Interviewer: The target is Group-specific protein, with this sequence: MNAIHSTTISYNETPTITQIHHFYALMTTFQANLFISKHGTLTSIKNLSTLVSFFLTVKKRDLVLFIFEGIDAKRALRTLFPS

The starting nanobody, numbered sequentially along its chain, is: QVQLVESGGGSVQAGGSLRLSCVASGDILSLYEIGWFRQAPGKEREGVAALTGPFLITYYADSVKGRFTVSLDNAKNTVYLQMNSLKPEDTALYYCAAQLGPSGRPGDPSGDYYWGQGTQVTVSA

Predicted complex (target, then binder):
């Protein structure tokens, strides 16, 4: 059964390349698709280079919506954005 | 194989401030979590504050929100706990703790943590 879980994050500073690699490495361990949106534009994240390119365009205080879809969607969200 | 060295503990009157430091071996940005637990005599160890997940999101226990701040100096590979408006209830042995990969929830001492030796904080009335 596929589920959809999402969270909105605001960034004061762009994540470092090390942090983006860490995020992506963890993301690939889940059976879930990742979509990221800012300013209403939705991007499907299917590889590391797309994720890196997305973060290069994030400006201070942009609201970024992360959408996880799939059987692991909830677990992926909780692991990548623990609270 | 993460080594953690805490410093900055001491005695202070209620209302005072202290800053704890934790120097880590290895790159903090490669850790899943790094932060602070505390244990008062006769009580279970509890999570206080941490930087957690690949984006190092802040976690705070409800009892310290608004008074304590966790932060990172990446150049010094050091995490800090700024403790303001200290209360006698904050008296405890404070531990720096780190996880390499996800294990449990933030603040849950049963996770797979590497632990420092601890630094004592004593807050008198």
């Amino acid at each position: 059964m596929n589920a959809i879980h999402s969270t909105t994050i605001s960034y004061n500073e762009t994540p470092t390349i090390t942090q983006i690699h860490h995020f992506y490495a963890l993301m690939t361990t889940f059976q879930a698709n990742l979509f990221i949106s800012k300013h209403g534009t939705l991007t499907s994240i299917k590889n590391l280079s797309t994720l890196v390119s997305f973060f290069l365009t994030v400006k201070k205080r942009d609201l970024v919506l992360f959408i996880f879809e799939g059987i692991d969607a909830k677990r992926a969200l909780r692991t990548l954005f623990p609270s | 194989q993460v080594q953690l060295v805490e410093s900055g503990g001491g005695s202070v009157q209620a209302g005072g401030s202290l800053r704890l430091s934790c120097v880590a071996s290895g790159d903090i940005l490669s850790l899943y979590e790094i932060g602070w637990f505390r244990q008062a005599p006769g009580k279970e160890r509890e999570g206080v504050a941490a930087l957690t997940g690949p984006f190092l999101i802040t976690y705070y226990a409800d009892s310290v929100k608004g008074r304590f701040t966790v932060s990172l100096d990446n150049a010094k590979n050091t995490v800090y706990l700024q403790m303001n408006s200290l209360k006698p209830e904050d008296t405890a042995l404070y531990y720096c703790a780190a996880q390499l990969g996800p294990s449990g929830r933030p603040g849950d001492p049963s996770g797979d943590y590497y632990w420092g030796q601890g630094t004592q904080v004593t807050v008198s009335a």

Designer: All structures and binding effects here are computed rather than measured, and may be mistaken.

Interviewer: The first variant combines p.Leu29Thr, p.Tyr32Asp and p.Leu56Ile in the binder. What do the original residues touch?

Designer: In CDR1, Leu29 rests against target Thr18 and Gln19, while Tyr32 contacts target Leu26 and Thr79 and hydrogen-bonds to the latter's backbone. Leu56, in CDR2, grazes target Gln19. Predicted binding is greatly reduced, with no reliable pose. Losing the tyrosine may matter, but the effects cannot be separated. The starting design remains the current lead.

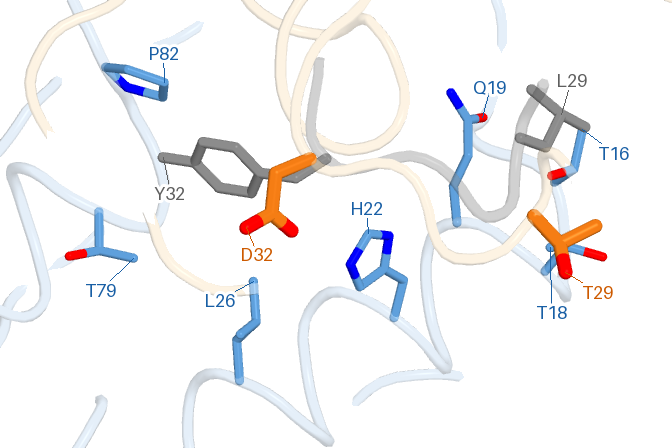
Replacements p.Tyr32Asp and p.Leu29Thr, overlaid on the earlier pose near target Thr18, Gln19, Leu26 and Thr79, with old side chains gray, new ones orange and target residues blue. Here and below, any dashes link polar atoms that lie close in one sampled model; the text follows the consensus of the predictions, so the two can differ.

Interviewer: What about p.Asp112Tyr, in CDR3?

Designer: Asp112 has no consistent contact with the target. The variant is far less likely to bind, by the model, and is dropped. No dependable complex emerges, and the contacts do not explain why.

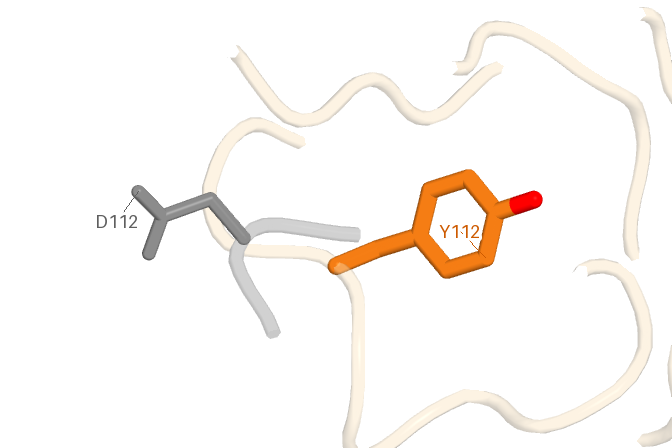
Replacement p.Asp112Tyr, with no target residue near enough to show.

Interviewer: And p.Phe55Leu, in CDR2?

Designer: The binder's Phe55 nestles among target Tyr11, Pro15, Gln19, Phe23, Phe55 and Phe81. Predicted binding is essentially unchanged, so the current lead stays. Leucine keeps these neighbours except target Phe55, and its backbone hydrogen-bonds to target Gln19. This largely hydrophobic pocket apparently accepts an aliphatic side chain too.

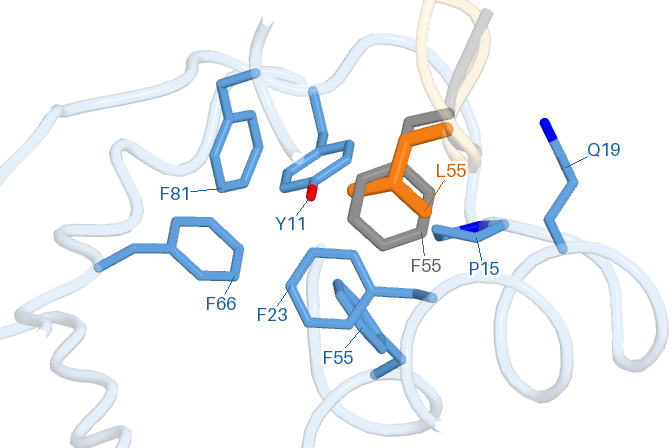
Replacement p.Phe55Leu among target Tyr11, Pro15, Gln19, Phe23 and Phe81.

Interviewer: How does p.Leu56His fare?

Designer: Leu56 only brushes target Gln19. The replacement is expected to enhance affinity, and this variant becomes the current lead. Histidine hydrogen-bonds to Gln19, although binder Leu29 loses its contact there. A polar partner probably suits the glutamine's amide better than a hydrocarbon does.

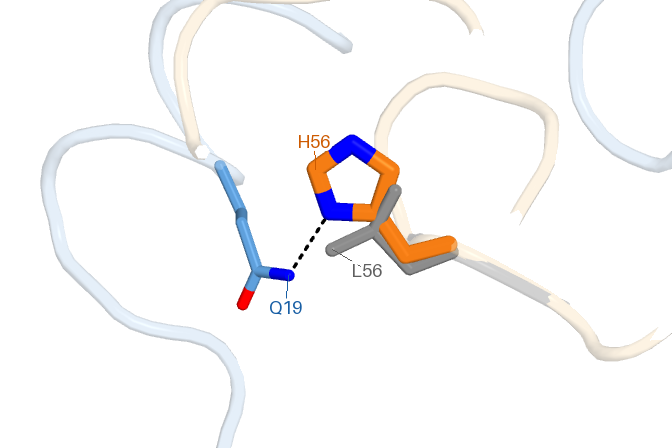
Replacement p.Leu56His beside target Gln19.

Interviewer: Next come p.Tyr32Leu and p.Arg105Asn together.

Designer: Tyr32 now lies against target His22 and Leu26, still bonded to the Thr79 backbone. Arg105, in CDR3, has no stable partner. Predicted binding falls sharply, and neither is kept. The pose is uncertain. Leucine lacks the tyrosine's ring and hydroxyl, a plausible cause, though Asn105 could contribute.

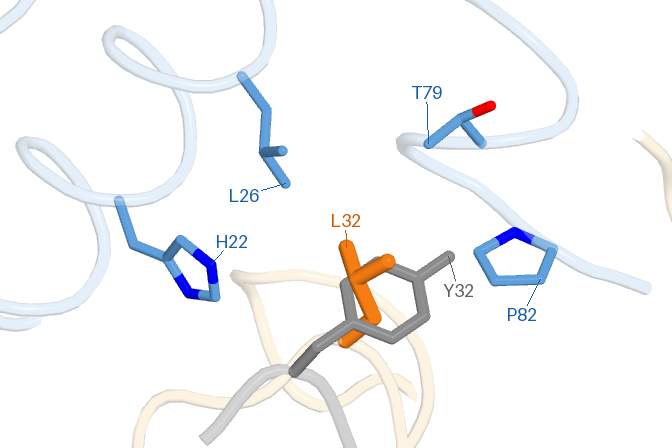
Replacement p.Tyr32Leu near target His22, Leu26 and Thr79.

Interviewer: What does p.Tyr32Ile do alone?

Designer: It removes that same tyrosine from target His22, Leu26 and Thr79. This is expected to reduce affinity greatly, and is discarded. The model cannot place the binder with confidence. As the only change, it suggests that hydrophobicity is insufficient here, and that tyrosine's shape or hydrogen bond matters.

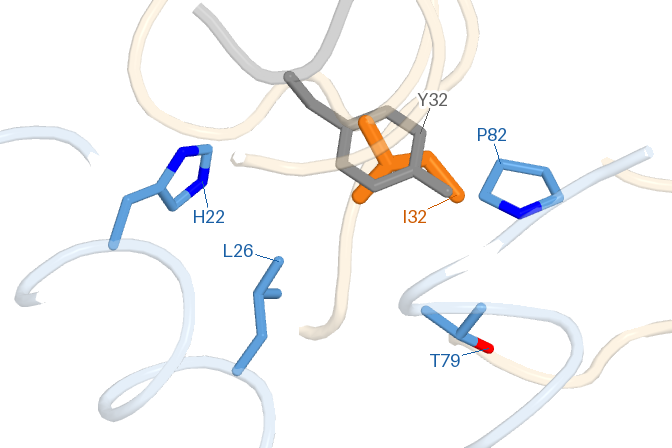
Replacement p.Tyr32Ile near target His22, Leu26 and Thr79.

Interviewer: Take p.Pro54Leu, p.Leu100Thr and p.Pro102Thr as a set.

Designer: Pro54, in CDR2, fits against target His22, Phe23, Leu26 and Leu80. In CDR3, Leu100 skims target His22, and Pro102 meets target Leu26 and Thr79. By the model, binding is much less likely, so the current lead stands. No clear pose results. Removing both prolines may loosen the loops and spoil their fit against the helices, but no replacement is isolated.

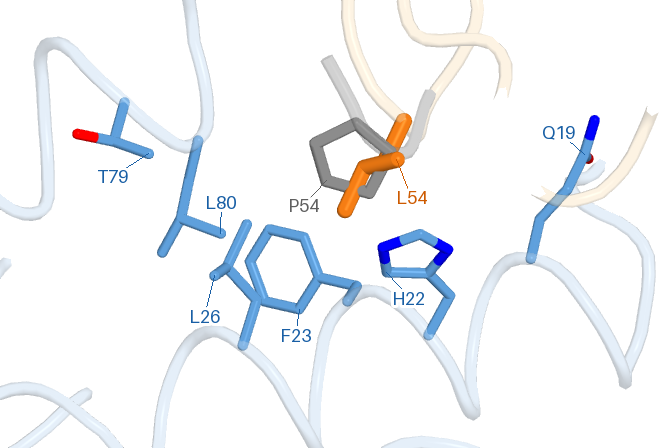
Replacement p.Pro54Leu near target His22, Phe23, Leu26 and Leu80.

Interviewer: What happens with p.Ile57Asn?

Designer: Ile57, in CDR2, leans on target Phe81. Predicted binding stays about level, and the replacement is not adopted. Asparagine only lightly touches target Phe81 and Pro82, so isoleucine's hydrophobic contact seems dispensable.

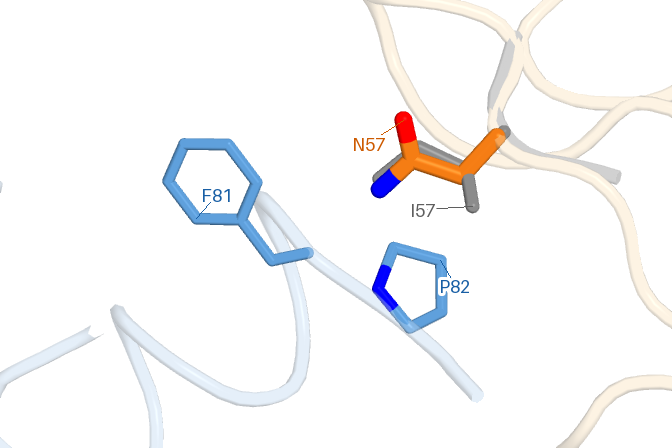
Replacement p.Ile57Asn beside target Phe81 and Pro82.

Interviewer: Suppose p.Phe55Leu is joined by p.Leu100Arg and p.Gly101Arg.

Designer: In the current lead, binder Phe55 contacts target Pro15, Gln19, Phe23, Phe55, Phe66 and Phe81. Leu100 grazes target His22, and Gly101 has no lasting contact. Predicted binding is improved, and all three carry forward.

Leucine retains target Pro15, Gln19, Phe23 and Phe81, while neither arginine steadily engages the target. Elsewhere, binder Leu29 regains target Gln19, Tyr32 gains target Pro82, and Pro106 gains target Ser83. The loops may settle differently, but no single replacement can take the credit.

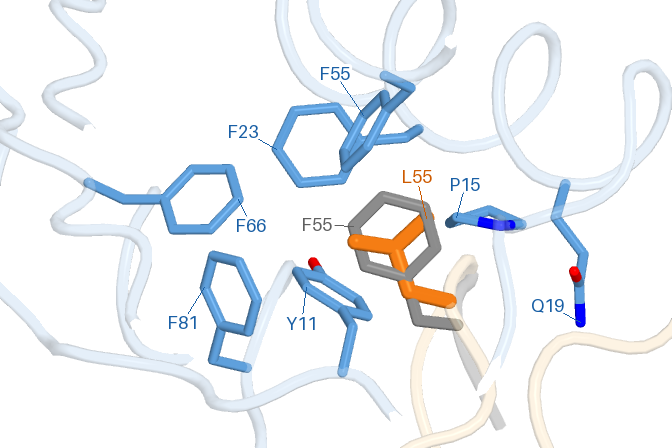
Replacement p.Phe55Leu among target Pro15, Gln19, Phe23, Phe55, Phe66 and Phe81.

Interviewer: How about p.Ser30Thr, p.Tyr32Arg and p.Arg105Ser?

Designer: Ser30, in CDR1, brushes target Thr18 and His22, and Arg105 brushes target Ser83. Tyr32 contacts target Leu26, Thr79 and Pro82, with its usual hydrogen bond. The set is expected to reduce affinity severely, and is left behind. No trustworthy pose appears. Flexible, charged arginine may be a poor substitute for the ring, though the other changes cloud that reading.

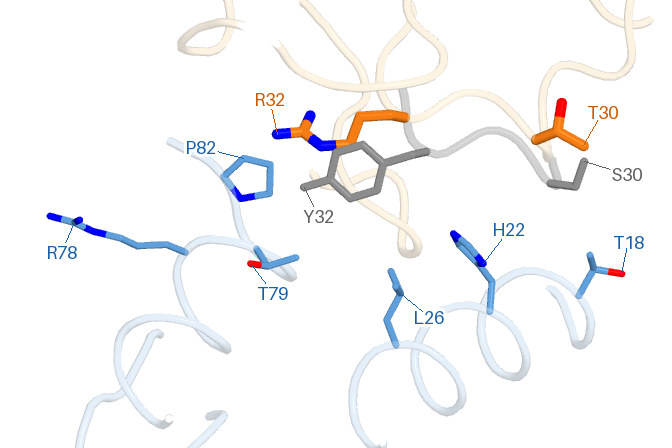
Replacements p.Tyr32Arg and p.Ser30Thr near target Thr18, His22, Leu26, Thr79 and Pro82.

Interviewer: And p.Leu29Phe?

Designer: Leu29 lies along target Thr16, Thr18 and Gln19. Predicted binding hardly moves, and leucine stays. Phenylalanine touches the same residues, so the extra bulk seems to fit without adding anything useful.

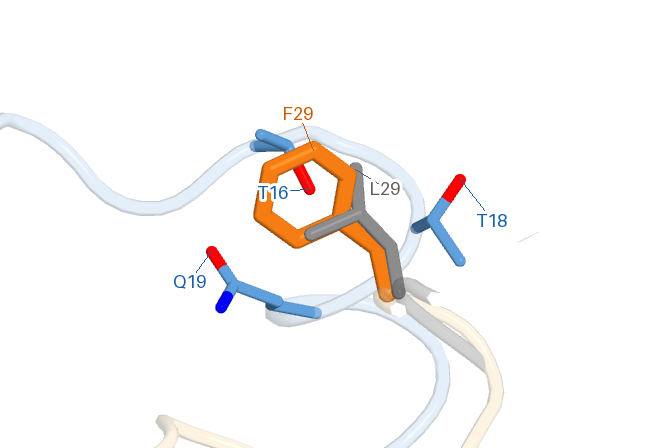
Replacement p.Leu29Phe beside target Thr16, Thr18 and Gln19.

Interviewer: What if p.Ile57Asn and p.Asp112Tyr are combined?

Designer: Ile57 rests on target Phe81, and Asp112 still has no regular partner. The pair is more likely to bind, by the model, and gives the new current lead. Asn57 contacts Phe81, while Tyr112 makes no steady contact. The backbone of binder Leu29 gains a hydrogen bond to target His22, and Tyr32 loses target Leu26.

Separately, in earlier designs, Asn57 is neutral and Tyr112 strongly unfavorable in the predictions. Their effects appear to depend on the surrounding sequence, in a way the contacts do not explain.

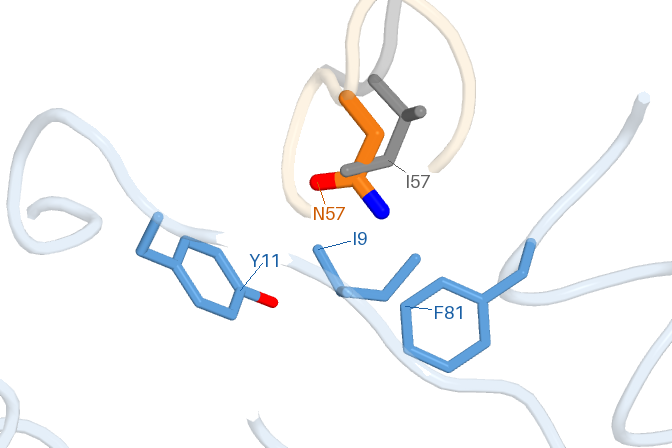
Replacement p.Ile57Asn near target Ile9, Tyr11 and Phe81.

Interviewer: Where does p.His56Phe take things?

Designer: His56 hydrogen-bonds to target Gln19. Predicted binding is reduced, so histidine is retained. Phenylalanine merely skims Gln19, and the bond between binder Leu29 and target His22 also disappears. Since leucine likewise trails histidine, polarity probably counts for more here than an aromatic ring.

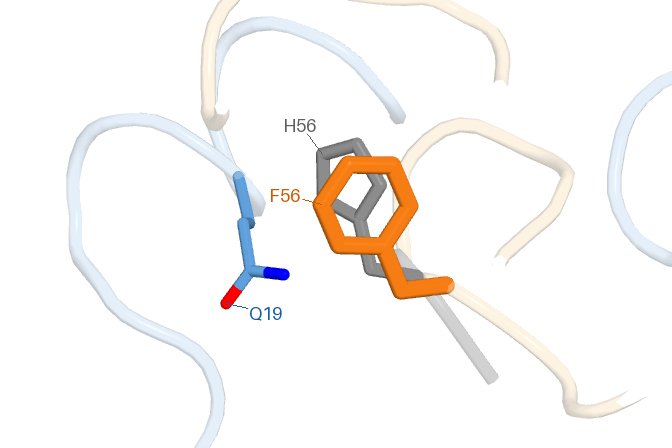
Replacement p.His56Phe beside target Gln19.

Interviewer: What about p.Gly53Leu, in CDR2?

Designer: Gly53 makes glancing contact with target Leu80 and Pro82. The model finds the variant much less likely to bind, and glycine stays. There is no convincing pose. Leucine may crowd the target, or the loop may need backbone angles that favor glycine.

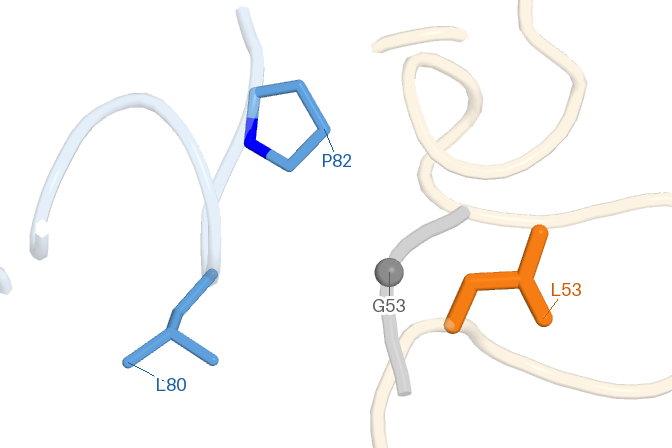
Replacement p.Gly53Leu near target Leu80 and Pro82.

Interviewer: Consider p.Ser30Ala with p.Pro54Glu.

Designer: Ser30 just reaches target His22, while Pro54 sits against target His22, Phe23, Leu26 and Leu80. Predicted binding drops steeply, and neither carries forward. The binder finds no reliable placement. A charge in that mostly hydrophobic patch would be costly, as might losing proline's rigidity, though Ala30 cannot be excluded.

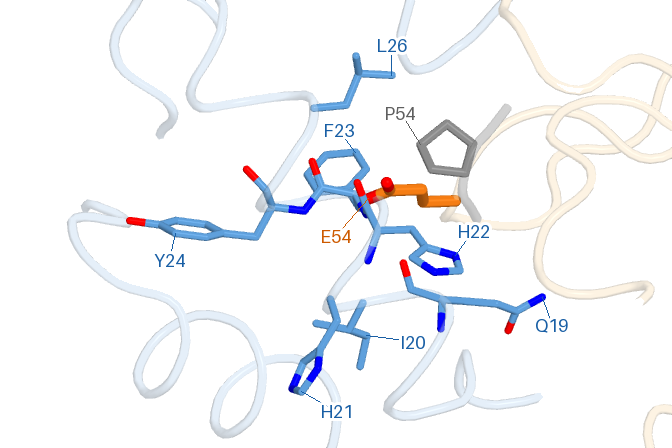
Replacement p.Pro54Glu, overlaid on the earlier pose near target His22, Phe23 and Leu26.

Interviewer: And p.Tyr32Val, p.Asn57Ile and p.Arg105His?

Designer: Tyr32 bonds to the backbone of target Thr79 and contacts target Pro82. Asn57 meets target Phe81, and Arg105 grazes target Ser83. The combination is expected to reduce affinity greatly, so the current lead holds. The pose is again unresolved. Losing tyrosine is a likely cause, but the variant also restores Ile57 alongside Tyr112, a pairing that fares badly in the earlier prediction.

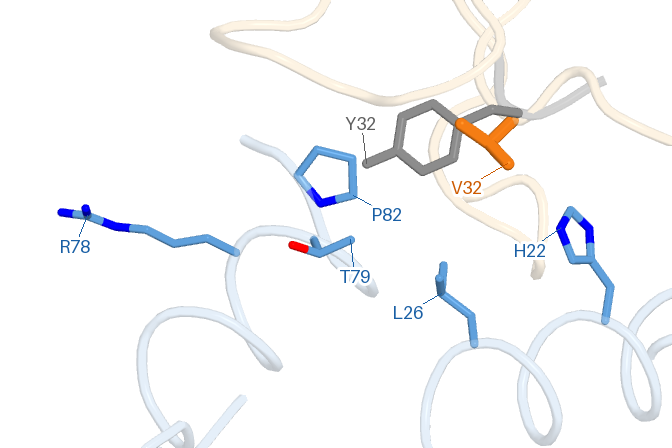
Replacement p.Tyr32Val near target Leu26, Thr79 and Pro82.

Interviewer: Which design comes out best overall?

Designer: The one carrying p.Phe55Leu, p.Leu56His, p.Ile57Asn, p.Leu100Arg, p.Gly101Arg and p.Asp112Tyr. Its predicted binding is greatly improved over the start, with a confidently modelled interface. Its sequence is: QVQLVESGGGSVQAGGSLRLSCVASGDILSLYEIGWFRQAPGKEREGVAALTGPLHNTYYADSVKGRFTVSLDNAKNTVYLQMNSLKPEDTALYYCAAQRRPSGRPGDPSGYYYWGQGTQVTVSA

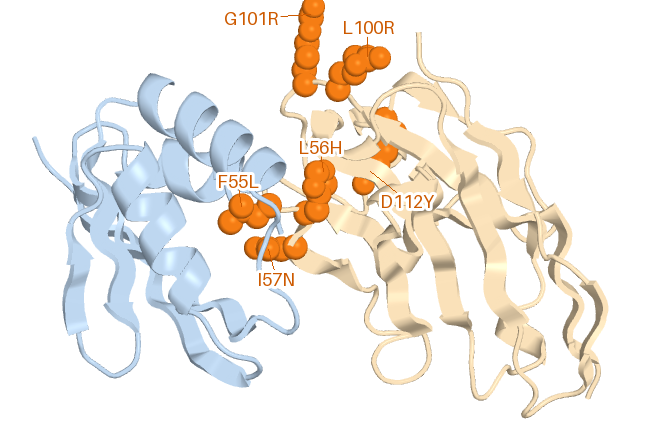
The whole final complex, with the target pale blue, the binder pale orange and side chains that differ from the start as orange spheres.

Interviewer: What does this target want from a binder?

Designer: The predictions favor a CDR2 with glycine at 53, proline at 54 against target His22, Phe23, Leu26 and Leu80, and leucine or phenylalanine at 55 in the pocket by target Phe23 and Phe81. Position 56 does best with histidine, hydrogen-bonding to target Gln19, while 57 can be polar.

In CDR1, they favor Tyr32 bonding to the backbone of target Thr79, and accept leucine or phenylalanine at 29. Binder Thr52 and Pro106 rest on target Pro82, and Pro102 on target Leu26 and Thr79, though none is tested alone. Arg100, Arg101 and Tyr112 help only as parts of combinations, as far as these variants show.

The predictions argue against replacing Tyr32, adding bulk at 53 or putting a nonpolar side chain at 56. Less certainly, they discourage replacing Pro54 or pairing Tyr112 with Ile57.